Designing a Minibinder for a Leptospira DinB Family Protein

The target was a DinB family protein from Leptospira, possibly a single domain of it.

Target sequence: MPNLFEENEILLSEGITLLEVLPDSLYHPAGNENLSSVGEHFRHIIEHYQMFFQGMSCGYIDYDNRKRNVKLETNRAFAIETLSSISLELQQNGIPEGQILVSQNYNPDFPKPVLSSTIERELMFLVSHTVHHYAIIAMILKGYGFSVPIRFGYSPATLYAKQFSTT

Starting binder sequence: SFEFFERILENLQRRFGDSDDPRVQALIELLQFLFEMFSGFDDEDFELFDEATLRFYLQFEFEHNPNFAGLDFDALFQ

All structures and effects on binding described here came from computational prediction, not from measurement.

The first mutant carried L48M, in the binder's third helix, where leucine lay against target His44. The mutation was predicted to boost binding, and this mutant became the best design so far. Met48 reached target His41 and His133, perhaps because its flexible, unbranched chain fitted better among the histidine rings.

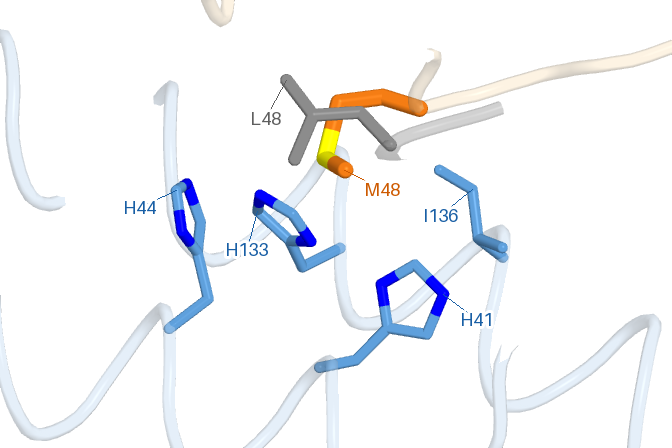
L48M near target His41, His44 and His133, with the old side chain in gray, the new one in orange and target residues in blue. Dashes in these pictures mark polar contacts in a single prediction; a bond that most other predictions lack is treated as absent in the text.

A52E altered a fourth-helix alanine that only grazed target Asn34 and Leu35. This mutant was far inferior by the score. The binder adopted a different pose, with Glu52 hydrogen-bonded to target His132, so the loss may have reflected the rearrangement more than a local clash.

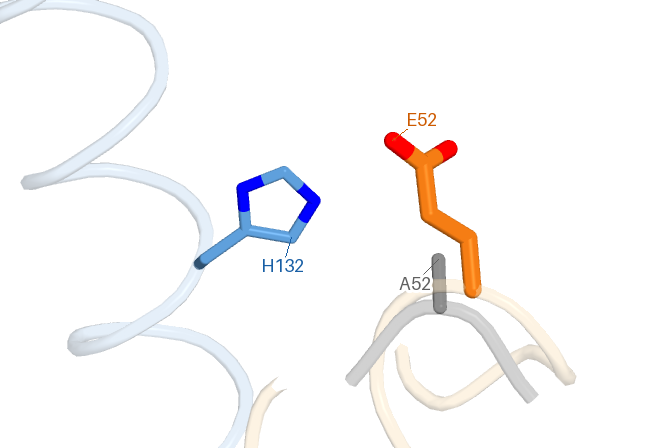
A52E near target His132, with the two binders superimposed.

E61K reversed the charge of a fourth-helix glutamate that formed a salt bridge with target Lys142. It was expected to hurt binding greatly. No reliable pose emerged, plausibly because an attraction had become a repulsion between lysines.

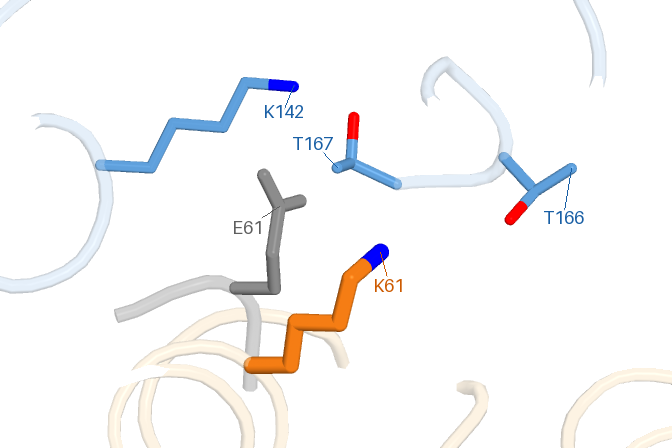
E61K near target Lys142, Thr166 and Thr167.

M37R replaced a second-helix methionine that rested on target His132 and Leu159 and hydrogen-bonded to His132 through the backbone. The mutation was computed to be highly unfavorable. The binder docked differently, with Arg37 against target Gly143. The original, partly nonpolar site probably could not accommodate a charged group.

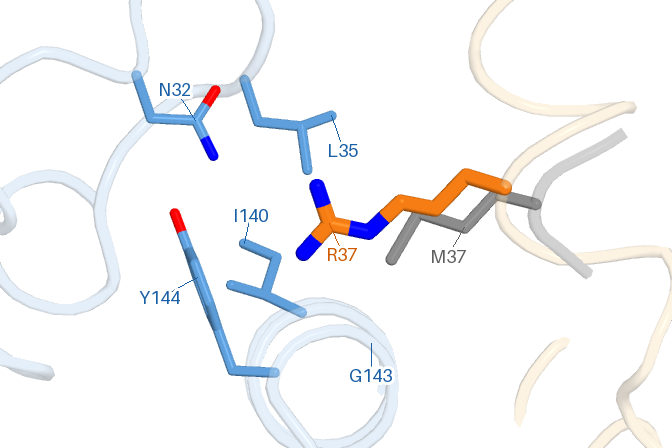
M37R near target Leu35, Gly143 and Tyr144, with the two binders superimposed.

M37F/F60Y changed the same methionine along with fourth-helix Phe60, which lay across target Lys142, Gly143 and Gly145. The pair was superior by the score and was carried forward with Met48. Tyr60 kept the same neighbors, while Phe37 retained the methionine's contacts and added target Val131 and Ala135. The ring seemed to fill this site more completely, although this mutant alone could not apportion the gain.

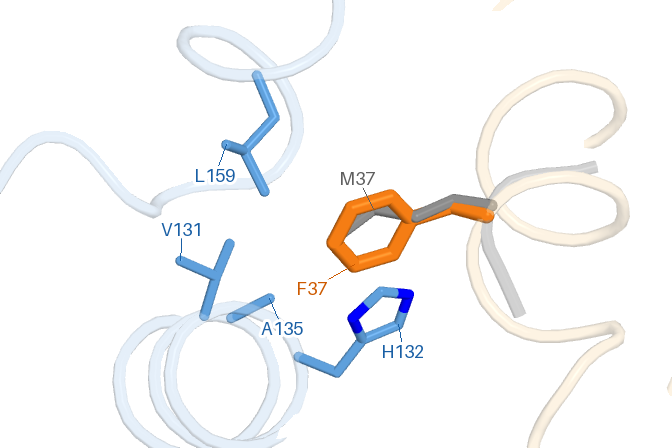
M37F near target Val131, His132, Ala135 and Leu159.

In D50L/F56T, the binder gave up a loop aspartate at the fringe of target Asn34 and a fourth-helix phenylalanine that covered target Leu35, Ile140, Gly143 and Tyr144. Binding was predicted to diminish sharply. In a new pose, Leu50 met target Met139, and Thr56 met His132 and Ile136. The added nonpolar group may have encouraged another docking arrangement, but neither mutation was tested alone.

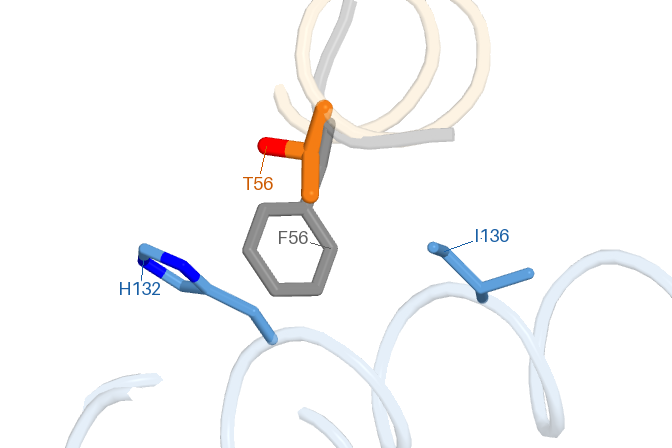
F56T near target His132 and Ile136, with the two binders superimposed.

F37M removed the binder's ring from target Val131, His132, Ala135 and Leu159 while leaving Tyr60 in place. This reversion was computed to be unfavorable. Met37 still touched His132 and Leu159 but missed Val131 and Ala135. The comparison isolated a benefit from Phe37, most likely its broader packing.

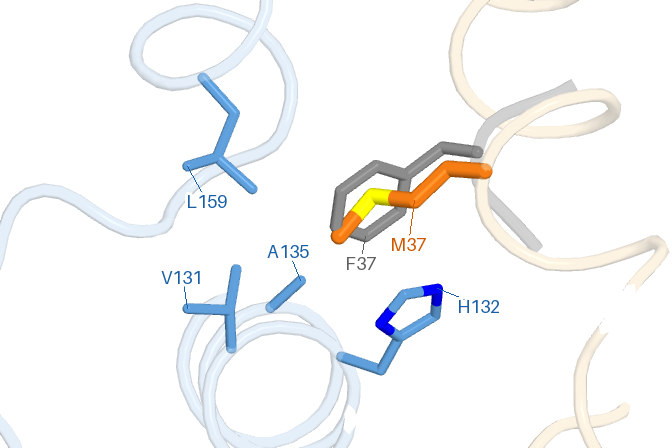
F37M near target Val131, His132, Ala135 and Leu159.

A52E was then made in the design containing Phe37 and Tyr60, where the alanine still skirted target Asn34 and Leu35. The score was essentially unchanged, and Ala52 was retained. Glu52 stayed at the margin, just as alanine had. The same mutation thus behaved differently in two backgrounds, perhaps because the better-packed interface resisted rearrangement.

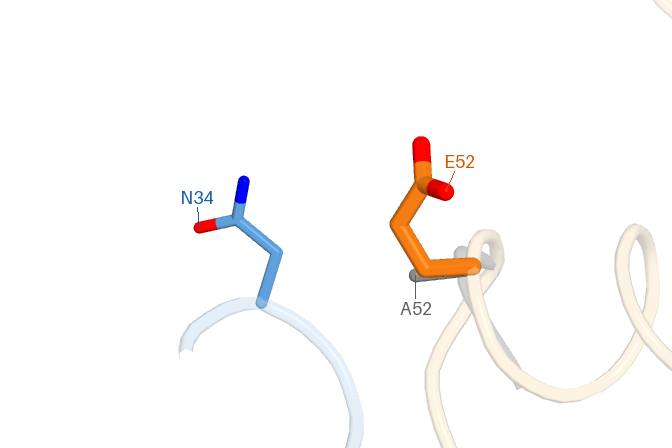
A52E near target Asn34.

F33V/E61Y altered second-helix Phe33, which lay on target Leu159, Tyr160 and Gln163, and Glu61, the partner of target Lys142. Together the mutations were expected to hurt severely. The complex could not be modelled with confidence. Valine has less reach than phenylalanine and tyrosine lacks glutamate's charge, so either loss could have been responsible.

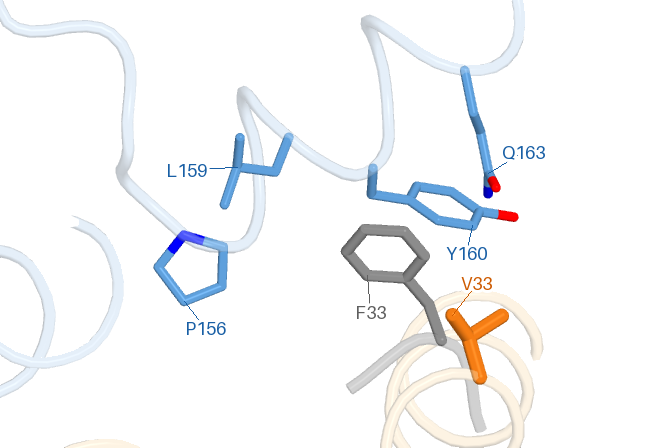
F33V near target Leu159, Tyr160 and Gln163, with the mutant overlaid on the earlier design's pose.

F41H/F49T replaced two loop phenylalanines of the binder. Phe41 contacted target His132 and Ile136, and Phe49 contacted Ile136 and Met139. The mutant proved far inferior by the score. Its pose shifted, leaving binder His41 on target His132 and moving Thr49 to target Asn34, Leu35 and Ser36. New polar bonds formed elsewhere, but they apparently could not compensate for the lost aromatic packing around Ile136.

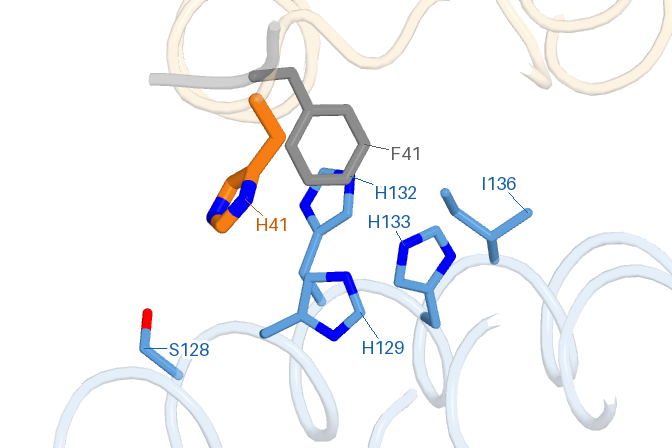
F41H near target His129, His132, His133 and Ile136.

M48L/F56N restored the original leucine and put asparagine in place of Phe56. Binder Met48 had come to lie against target Glu40, His41 and His44, with backbone hydrogen bonds to Ser36 and His41, while Phe56 covered the patch around target Leu35 and Tyr144. The pair was computed to be about neutral and was not kept. Leu48 preserved the methionine's contacts, Asn56 only brushed target Leu35 and Gly143, and binder Asp50 gained a hydrogen bond to the backbone of target Ser36. The ring at position 56 therefore looked dispensable.

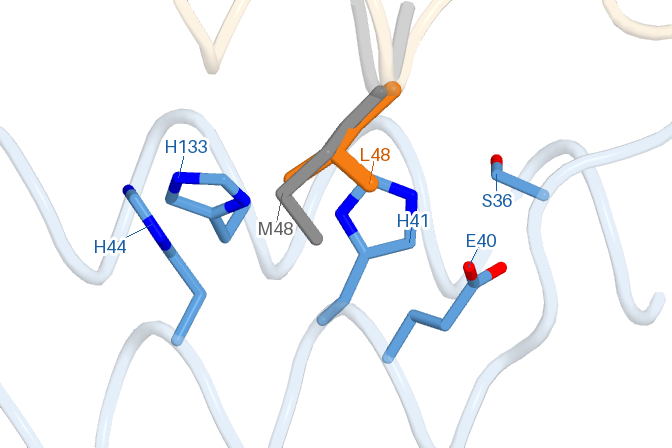
M48L near target Ser36, Glu40, His41 and His44.

D45V/Y60T changed third-helix Asp45, which hydrogen-bonded to target His44 and His133, and Tyr60, which spanned target Lys142, Gly143 and Gly145. These mutations were predicted to diminish binding. Val45 nestled against target His129, His132 and His133 but could not supply the aspartate's hydrogen bonds. Thr60 bonded to the backbone of target Lys142 but left the glycines uncovered. Either trade might have accounted for the decline.

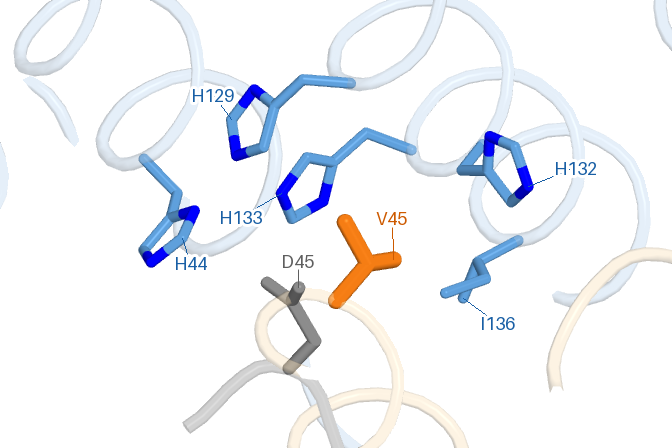
D45V near target His44, His129, His132 and His133.

L34N/F56V replaced a second-helix leucine resting on target Pro156 and the phenylalanine beside target Leu35 and Tyr144. The result was computed to be strongly unfavorable. The binder took another pose, in which Asn34 hydrogen-bonded to target His132 and Val56 lay on Ile136 and Met139. Losing the nonpolar contact with Pro156 may have mattered, as may valine's poor suitability for a helix.

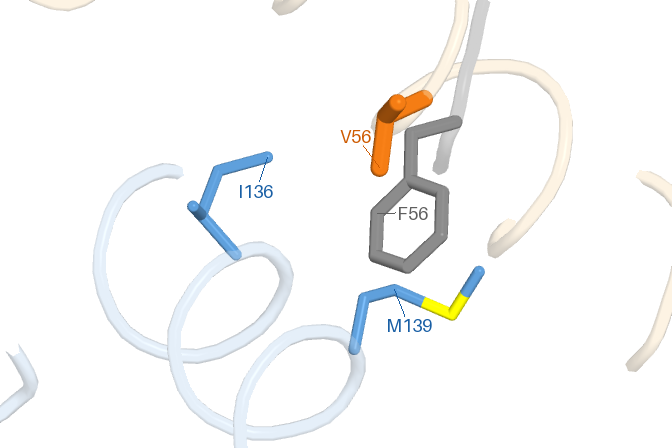
F56V near target Ile136 and Met139, with the two binders superimposed.

M48N put a short polar side chain where methionine touched target Glu40, His41 and His44. It was predicted to leave binding about the same, and Met48 stayed. Asn48 kept only the packing against target His41, and binder Glu44 lost its salt bridge to target Arg66. The contacts did not explain this tolerance, but the position did not seem to require a nonpolar residue.

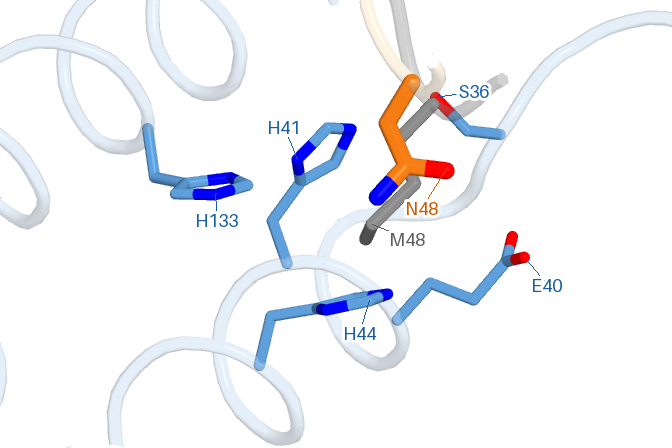
M48N near target Glu40, His41 and His44.

F33D/F56Q removed the binder's rings from target Leu159, Tyr160 and Gln163 and from the patch around target Leu35. This mutant was expected to hurt binding substantially. The pose shifted, Asp33 scarcely reached target Gln163, and Gln56 lay on Gly143. Binder Glu29 and Leu30 also lost hold of target Tyr160 and Pro156, respectively. Both mutants lacking Phe33 had fared badly, suggesting that it anchored this region, although each carried a second mutation.

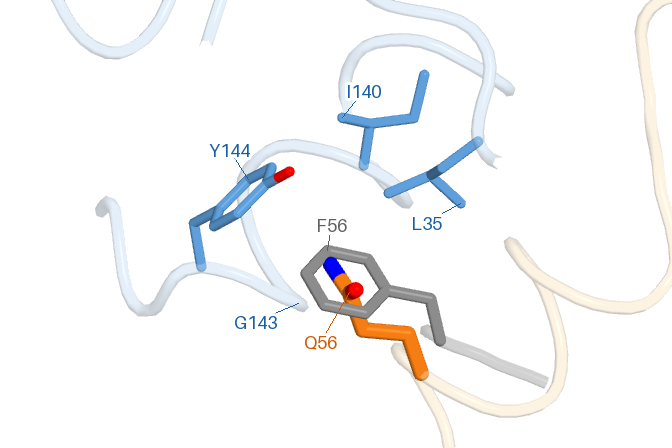
F56Q near target Leu35, Ile140, Gly143 and Tyr144.

F56N was made on its own, again replacing the ring that covered target Leu35, Ile140, Gly143 and Tyr144. It was predicted to boost binding and was adopted. Asn56 made little contact itself, but binder Asp50 settled against target Leu35 and hydrogen-bonded to the backbone of Ser36, while Asp45 packed against target His133. Removing the ring may have let the neighboring loop seat more closely. The neutral result for M48L/F56N now suggested that leucine at position 48 had offset this gain. The losses with threonine, valine and glutamine at position 56 might have come from their partner mutations.

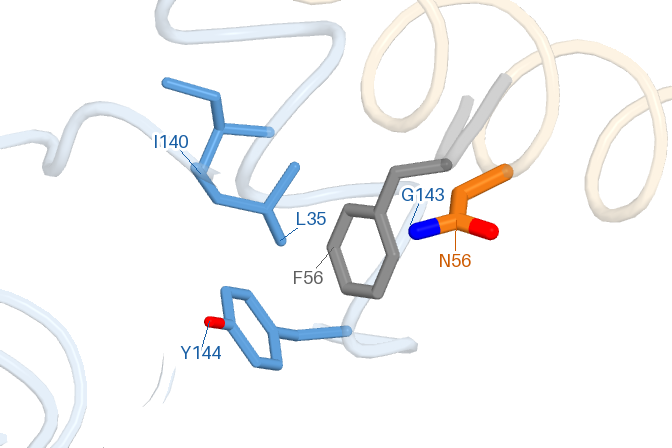
F56N near target Leu35, Ile140, Gly143 and Tyr144.

The best design overall carried M37F/L48M/F56N/F60Y. It was far superior to the starting binder by the score, and its interface was predicted with confidence.

Final binder sequence: SFEFFERILENLQRRFGDSDDPRVQALIELLQFLFEFFSGFDDEDFEMFDEATLRNYLQYEFEHNPNFAGLDFDALFQ

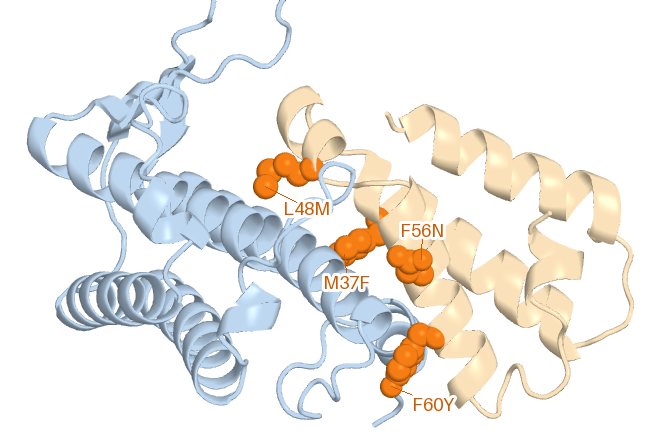
The final complex, with the target in pale blue, the binder in pale orange and the mutated side chains as orange spheres.

For this target, the predictions favored an aromatic core framed by polar contacts. The clearest packing preference was for phenylalanine at binder position 37, against target His132, Ala135 and Leu159. Binder Phe38, Phe41 and Phe49 covered the surface around target Ile136, while Leu30, Phe33 and Leu34 covered the region from Pro156 to Gln163, although none of these was tested singly. Around this core, the models favored glutamate at binder position 61 opposite target Lys142 and, less certainly, aspartate at 45 beside target His44 and His133 and an aromatic ring at 60. Methionine or asparagine suited position 48, and asparagine was preferred to phenylalanine at 56. The changes to avoid were positive charge at binder positions 37 and 61 and, on the evidence of paired mutations, smaller or more polar residues at 33, 34, 41 and 49.